# Refining a minibinder against a viral Receiver domain protein

The target was a viral cyclic-phosphate processing Receiver domain-containing protein.

Target sequence: MKQIIFLDDERVIQDVTWLDYSKMDNSKWSGAYVISQSSASRLISYIKHYGKYFDWENTLFSLDHDLQDFDGEEESTGYTFIKWLVDFMVKNEISLQHLHVVVHSQNPVGKENIEKYISNAKLHYLEF

Starting minibinder sequence: SKYYIKYKLLAKELFLFIQKLAAEGKITVDFDFLIDDIDNPDNELLTIVRMIKSLPDEIKKSPEFEKLLEKYGVDPDKVEFIEE

The predicted pose of the binder on its target:
């Protein structure tokens, strides 16, 4: 079953009018079930419990960057989340070939940082 | 062993069953309940019990759910025993 995991502290997926999820990747994500999460820490807990059961090839992560998720002075962002997710997948022998991410954040620096991290991680782990 | 394999397969199939029902709009999944109070995410028995408890009674009485448990030799009454 196709799913979109939508990480955003303020929006629902219908608020993201600058992306057409139904047409992305040759309509791969059309009719996908949407899971909305407002907190990186809650999403991490969910993946720790249930991530081994995911159909990763049919799972799209849609990430905001700015999540207003503070632990003292440190903010957990979409970038913090993606770093954790890559580590989780590698540790659990889940191929990064099946990591599908779109960054719906309107923060251009945050978006670029997430996209670069994913590209570099795929290059590193798929070549070695 | 035989029980270890059965619990892994049951947990996966039950997760997919719940996701299908949620996608069809037949249930609302309480994610806070699914992740609350789990100290060991690798405990398939606790994961199975928690997923079953998240289901409405009408789903638990459905032929589809009963067939799923029967496929893995799980008695619904024994699920309540595991709860301790």
């Amino acid at each position: 079953m196709k799913q979109i995991i939508f990480l955003d502290d303020e929006r629902v997926i219908q608020d993201v009018t600058w992306l057409d999820y139904s047409k992305m990747d040759n309509s791969k994500w059309s009719g996908a079930y949407v899971i909305s999460q407002s907190s990186a820490s809650r999403l991490i807990s969910y993946i720790k419990h249930y991530g081994k059961y995911f159909d990763w090839e049919n799972t799209l992560f849609s990430l905001d960057h700015d999540l207003q998720d503070f632990d003292g002075e440190e903010e957990s962002t979409g970038y913090t989340f993606i770093k954790w997710l890559v580590d989780f997948m590698v540790k659990n022998e889940i191929s990064l070939q099946h990591l599908h991410v779109v960054v719906h954040s309107q923060n251009p620096v945050g978006k670029e940082n997430i996209e670069k991290y994913i590209s570099n991680a795929k290059l590193h782990y798929l070549e070695f | 062993s035989k029980y270890y394999i059965k619990y892994k397969l049951l947990a996966k199939e039950l997760f997919l069953f719940i996701q299908k029902l949620a996608a069809e709009g037949k249930i609302t999944v309480d994610f806070d309940f699914l992740i609350d109070d789990i100290d060991n995410p690798d405990n398939e028995l606790l994961t199975i019990v928690r997923m079953i408890k998240s289901l409405p009674d009408e789903i638990k009485k459905s032929p589809e759910f009963e067939k799923l448990l029967e496929k893995y030799g799980v008695d619904p009454d024994k699920v309540e025993f595991i709860e301790e």

Every structure, gain, loss and neutral result described here was computed, and none was measured.

## The binder's loop and the charges around it

The first candidate carried D42A and gave a large predicted loss. In the starting design, this binder loop aspartate formed a salt bridge with the target's K52. Alanine has no charge to offer a lysine, and the complex could no longer be modelled with confidence, suggesting that the acid helped position the loop.

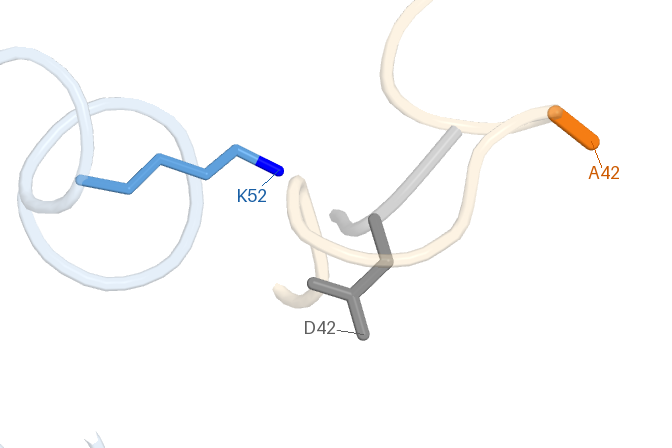
D42A overlaid on the earlier pose near target K52, with the old side chain in gray, the new one in orange and target residues in blue. Here and below, any dashes link polar atoms that lie close in one sampled model; the discussion ignores those that don't recur across predictions.

Next door, P41N was also predicted to impair binding severely. The binder's proline had rested against target H49 while its backbone hydrogen-bonded to target K52. With asparagine, no reliable pose emerged. A small polar amide may have been a poor substitute for a ring lying against the histidine.

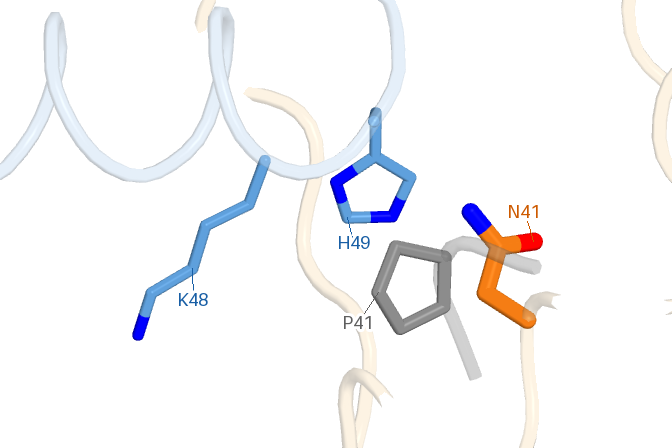
P41N beside target K48 and H49.

With P41Y, predicted binding was essentially unchanged, and the starting design stayed in place. Tyrosine kept the contact with target H49 but lost the backbone hydrogen bond to K52. Read alongside the asparagine result, this suggested that covering H49 mattered more than that bond or proline's particular rigidity.

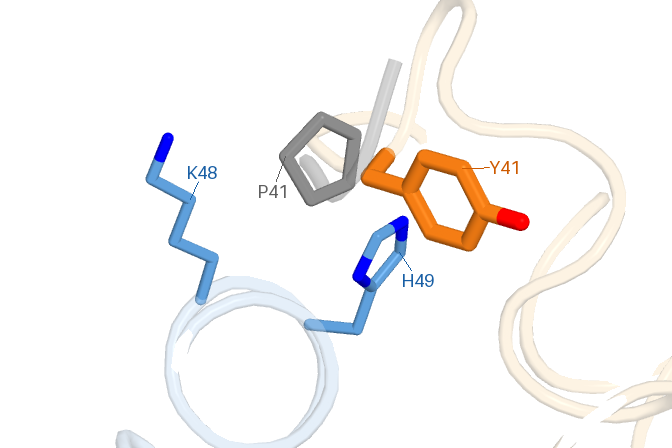
P41Y with target K48 and H49.

Computed binding went down with D32N, in the binder's second helix. The aspartate had formed a salt bridge with target R42. Asparagine is almost the same shape but neutral, so the missing charge was a likely reason for the loss, although the new pose was too uncertain to confirm it.

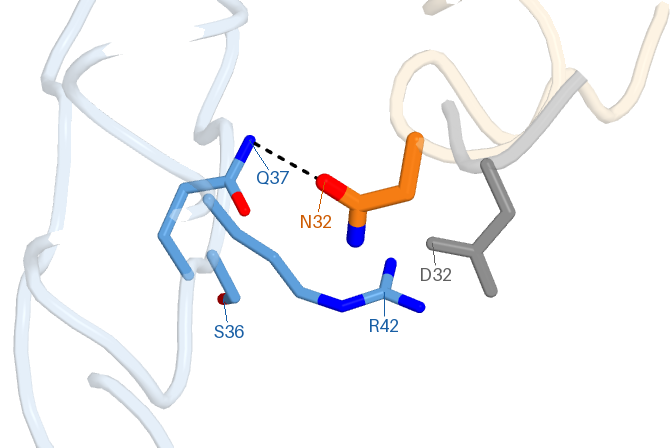
D32N near target S36, Q37 and R42.

E44Q, in the third helix, made a much poorer predicted binder. Like D42, the binder's E44 had paired with target K52. Glutamine can still make hydrogen bonds but cannot form a salt bridge, and the candidate had no dependable placement on the target. That lysine appeared to favor charged partners.

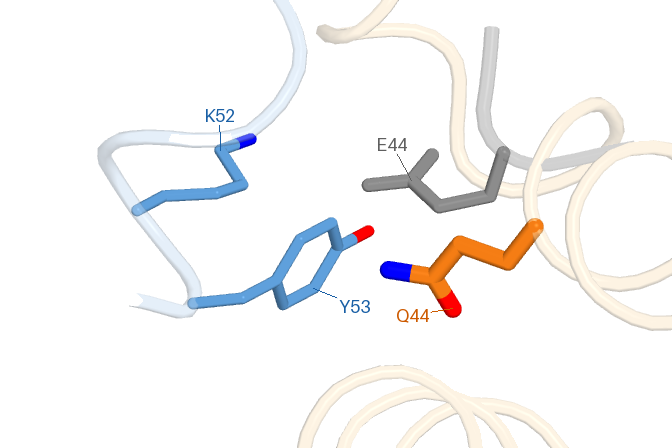
E44Q near target K52 and Y53.

The loop replacement N40D brought a predicted gain and was carried forward in the best design so far. Neither asparagine nor aspartate made a steady contact with the target, so the contacts did not explain the result. Extra negative charge might have suited the nearby target lysines at longer range, or altered the loop's preferred shape.

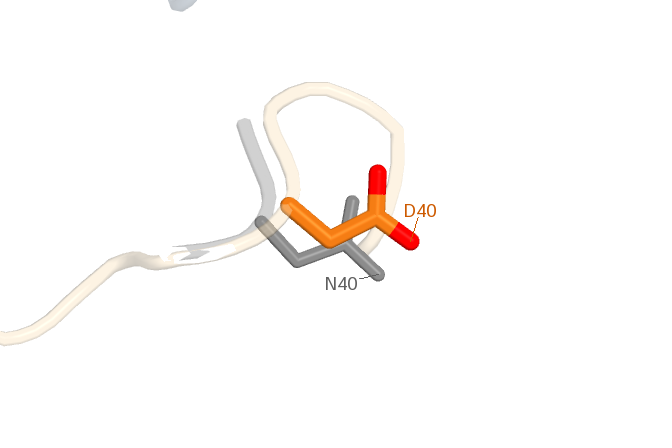
N40D, with no target residue close enough to draw.

The next candidate combined I38L and R50E, and computed binding fell sharply. The binder's I38 had lain against target H49 and hydrogen-bonded to it through the backbone, while the binder's R50, in the third helix, only grazed target Y50. The new pose was unreliable. One replacement rearranged a hydrophobic side chain and the other reversed a charge, but this candidate could not separate their effects.

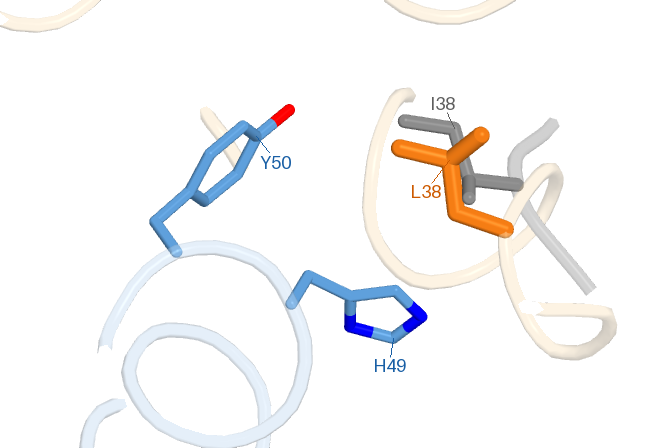
I38L beside target H49 and Y50.

## The binder's helices and the target's aromatic patch

F15I produced a large predicted loss. From the binder's first helix, F15 had nestled among target Y50, Y53 and F54. Isoleucine is hydrophobic too, but shorter, branched and without a flat face. It probably could not fill the space among those rings, and no trustworthy complex was obtained.

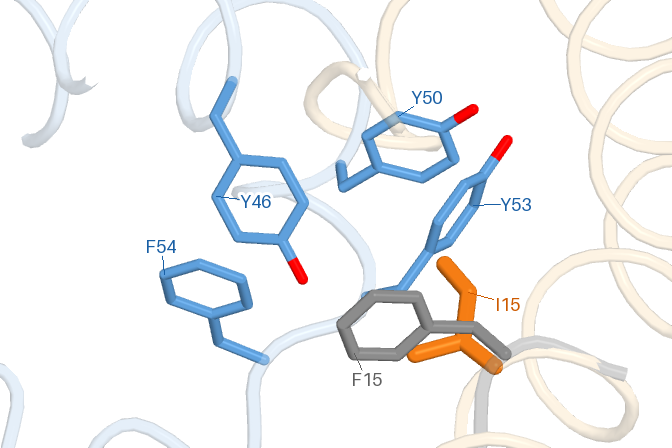
F15I superimposed on the earlier pose, among target Y46, Y50, Y53 and F54.

Pairing L16I with I38L improved predicted binding, and both replacements joined N40D in the best design so far. Binder position 16, in the first helix, went from brushing target Y53 to having no steady contact. L38 still leaned on target H49, though without the backbone hydrogen bond. These contacts offered no clear reason for the gain, and neither replacement could claim it alone. Since leucine was acceptable here, R50E became the likelier cause of the earlier pair's loss.

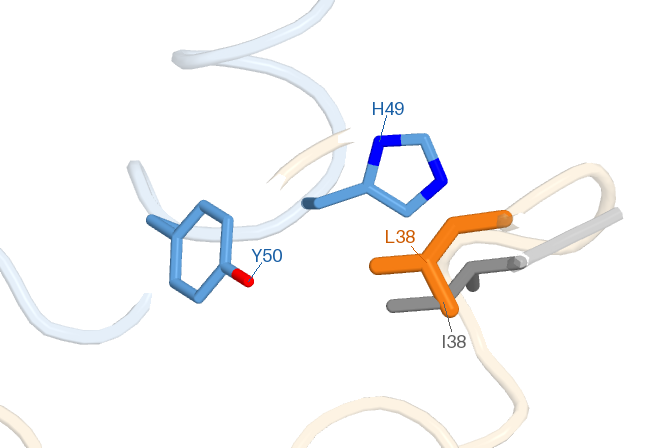
I38L with target H49 and Y50.

Predicted binding was greatly reduced by I35D. The binder's I35, in the second helix, had sat against target S45 and Y46, whereas aspartate held no lasting contact. The binder also lost the backbone hydrogen bond from L34 to target Y50 and the contact between L38 and target H49. Burying a charge is costly, and replacing this hydrophobic side chain with one seemed to unseat the neighboring residues too.

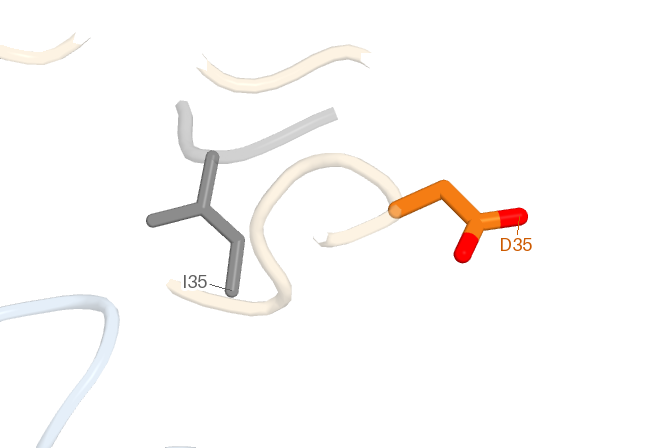
I35D, with the old binder laid onto the new pose and no target residue near enough to show.

F15Y was predicted to impair binding heavily. In the best design so far, the binder's phenylalanine touched target Y46, Y50, Y53 and F54. Tyrosine adds only a hydroxyl, yet it left the binder's position in doubt. The site may have had little room for a longer ring with a polar tip.

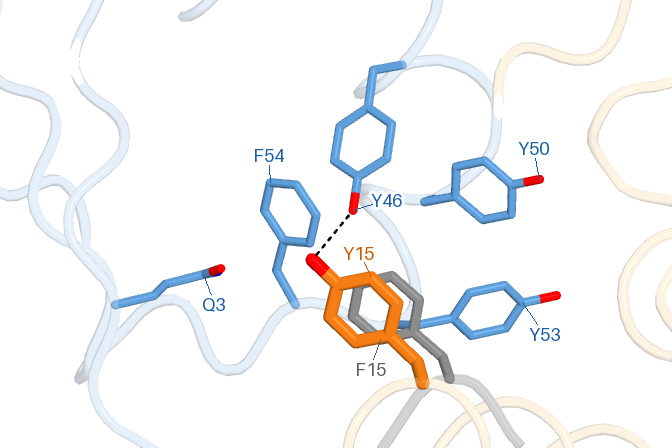
F15Y among target Q3, Y46, Y50, Y53 and F54.

## The binder's acidic residues and its C-terminal helix

E44Q was tried again in the updated design and gave another large predicted loss. The binder's glutamate had still been paired with target K52, and the neutral amide again yielded no convincing pose. The replacements adopted since the earlier attempt had apparently not made this charge dispensable.

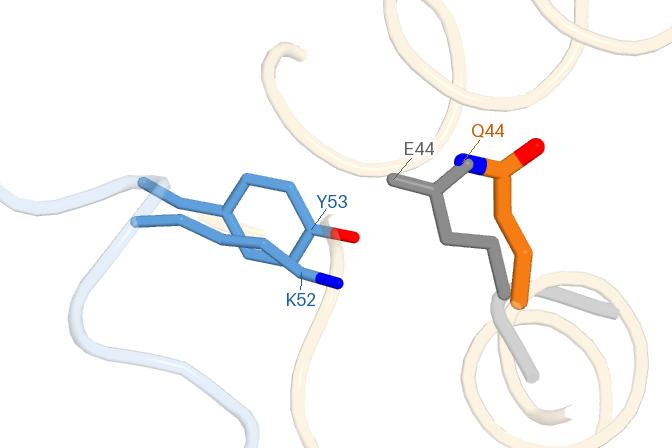
E44Q overlaid on the preceding design's pose, near target K52 and Y53.

Computed binding went up with F81K, which was added to the best design so far. This position, in a helix near the binder's C-terminus, had no steady target contact as either phenylalanine or lysine. Elsewhere, the binder's L38 gained a contact with target Y50. Any benefit was presumably indirect, perhaps a small adjustment in how the binder folded or sat.

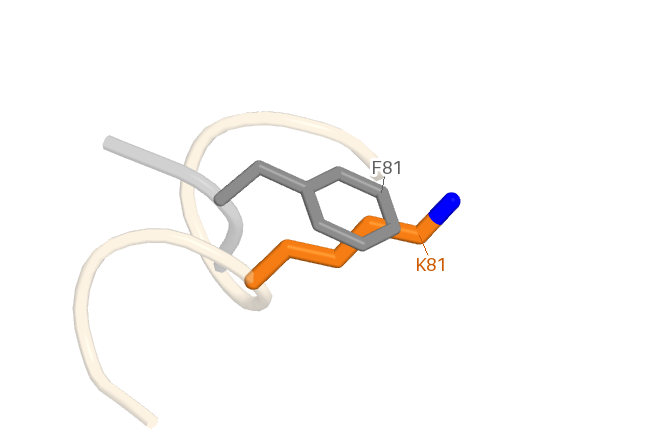
F81K, with the old binder aligned to the new pose and no target residue within drawing range.

D42E made the candidate a far poorer predicted binder. By then, the binder's D42 was only just touching target K52, and glutamate made no steady contact at all. The charge was preserved, so charge alone could not account for this position. Because alanine had also fared badly, aspartate's short polar side chain may have helped shape the loop, though the contacts left this unresolved.

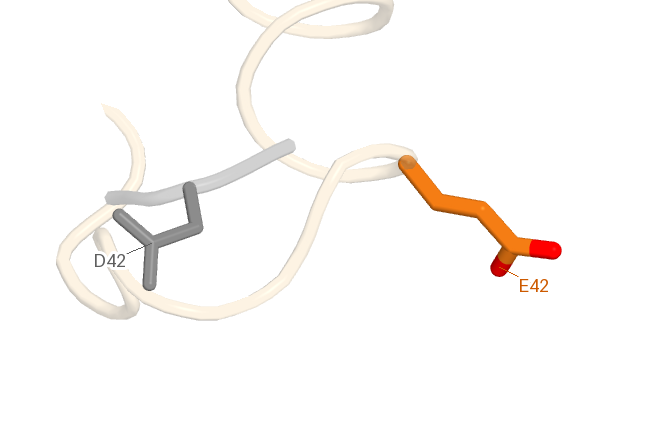
D42E, with the old binder placed on the new pose and no target residue close enough to appear.

## The aromatic patch and the neighboring target strands

Together, F15Y and I35G caused a steep drop in computed binding. The binder's Y15 stayed among target Y50, Y53 and F54 and added a hydrogen bond to target Y46. Glycine, having no side chain, gave up the contacts that the binder's I35 had made with target R42, S45 and Y46. Binder Q19 also lost its hydrogen bond to target Q3, and binder T47 its contact with target Y50. The blame could not be divided, but F15Y had already done poorly alone, and the new hydrogen bond did not rescue the pair.

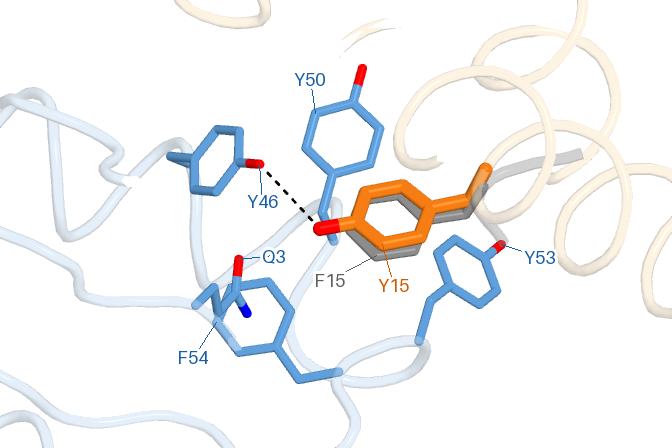
F15Y surrounded by target Q3, Y46, Y50, Y53 and F54.

A candidate with A22L and D40H showed a predicted loss. Binder position 22, in the first helix, touched target Y33 as either alanine or leucine, and position 40 skimmed target H49 as either aspartate or histidine. The contacts therefore explained little. The larger leucine found no new partner, and histidine removed the acid that had earlier brought a gain, so either could have contributed.

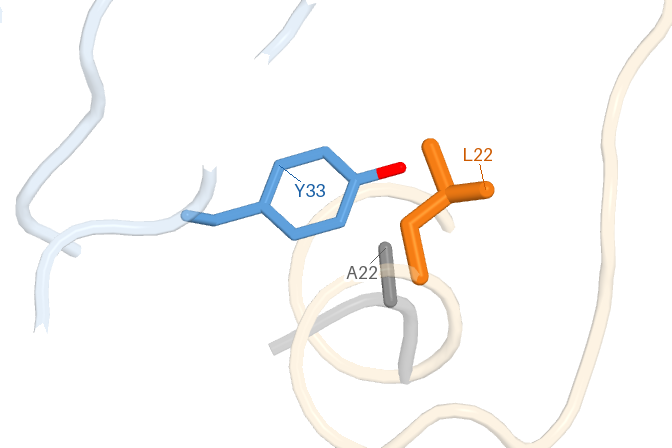
A22L next to target Y33.

L38I, which restored the original loop residue, reduced predicted binding. The binder's leucine had reached both H49 and Y50 on the target. Isoleucine kept H49 and recovered the backbone hydrogen bond to it, but lost Y50. This single replacement showed that leucine was preferred in this design, possibly because its branch lies farther from the backbone and could span the two rings. L38 was retained.

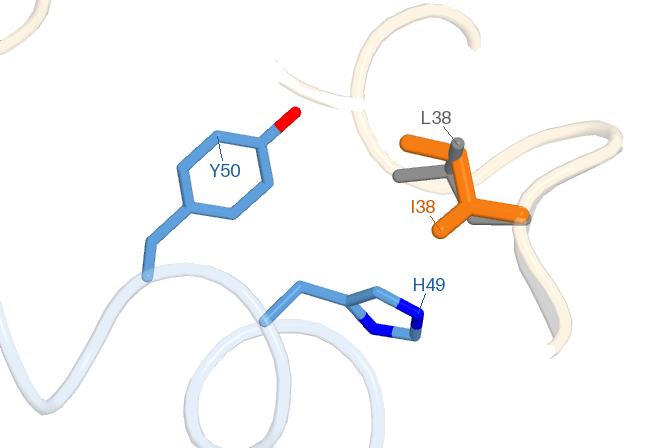
L38I beside target H49 and Y50.

F31P was predicted to improve binding and became part of the best design so far. Near the start of the binder's second helix, proline kept the phenylalanine's contacts with target I35 and Y46. Around it, binder D32 gained a hydrogen bond to target Q37 and binder L34 settled against target Y46, while the Q19 bond to target Q3 and the L38 contact with target Y50 disappeared. Proline is often comfortable in a helix's first turn, and its compact ring may have let this helix sit more snugly.

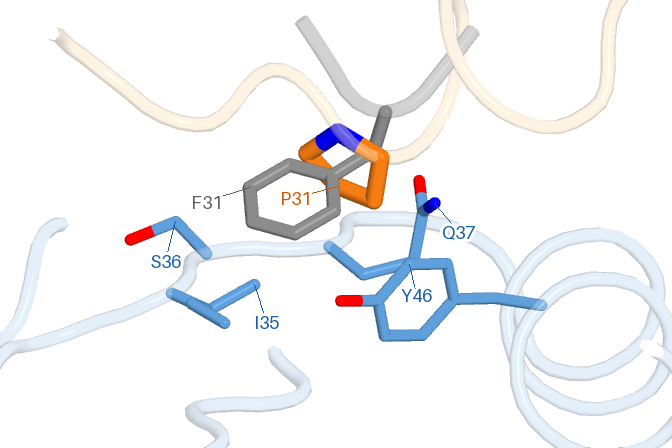
F31P with target I35, S36, Q37 and Y46.

D32T led to a large predicted loss. The binder's aspartate had held a salt bridge to target R42 and a hydrogen bond to target Q37. Threonine made neither and touched target Y50 instead. Binder V29 lost its backbone hydrogen bond and packing with target Y33, and P31 left target I35. New contacts appeared from binder A23, F33 and I35 to target Y33, I35 and H49, respectively. This rearrangement, together with the D32N result, suggested that the acid held the helix in register.

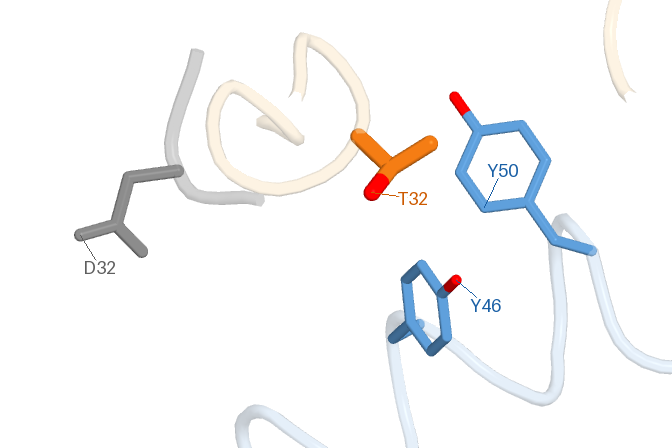
D32T near target Y46 and Y50, with the old binder overlaid on the new pose.

## The whole interface

The best design overall carried L16I, F31P, I38L, N40D and F81K. It was a far better predicted binder than the starting design, and its interface was modelled with confidence.

Final sequence: SKYYIKYKLLAKELFIFIQKLAAEGKITVDPDFLIDDLDDPDNELLTIVRMIKSLPDEIKKSPEFEKLLEKYGVDPDKVEKIEE

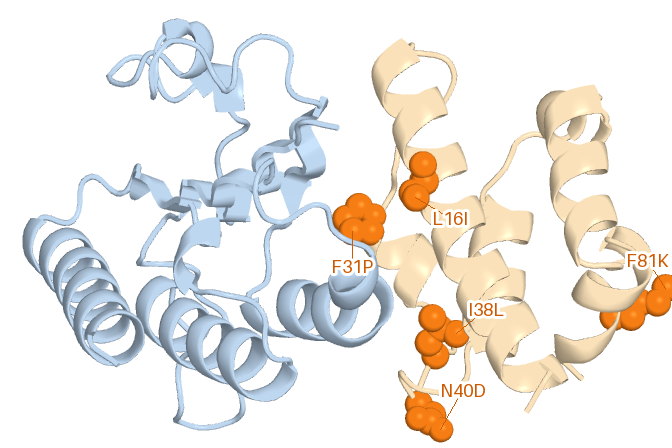
The final complex, with the target in pale blue, the binder in pale orange and side chains that differ from the start as orange spheres.

The predictions favored hydrophobic cover for the target's Y46, H49, Y50, Y53 and F54. Binder position 15 called for phenylalanine, with neither isoleucine nor tyrosine an adequate substitute, and position 35 did best as isoleucine against target R42, S45 and Y46. Leucine at 38 and a ring at 41, either proline or tyrosine, suited target H49, while proline at 31 suited target I35 and Y46. Binder A11, K12, L34, T47 and M51 also lay against the aromatic patch, and Q19, A22, A23 and V29 extended the interface toward target M1 and Y33, though none of these was tested alone.

Around that core, the predictions favored acids: aspartate at binder position 32 for target R42 and Q37, and glutamate at 44 for target K52. Aspartate was also preferred at 40 and 42, although neither held a steady contact in the final complex. The changes to avoid were neutralizing these acids, lengthening D42, putting a charge at 35 or a small amide at 41, and trading hydrophobic fit for an extra hydrogen bond.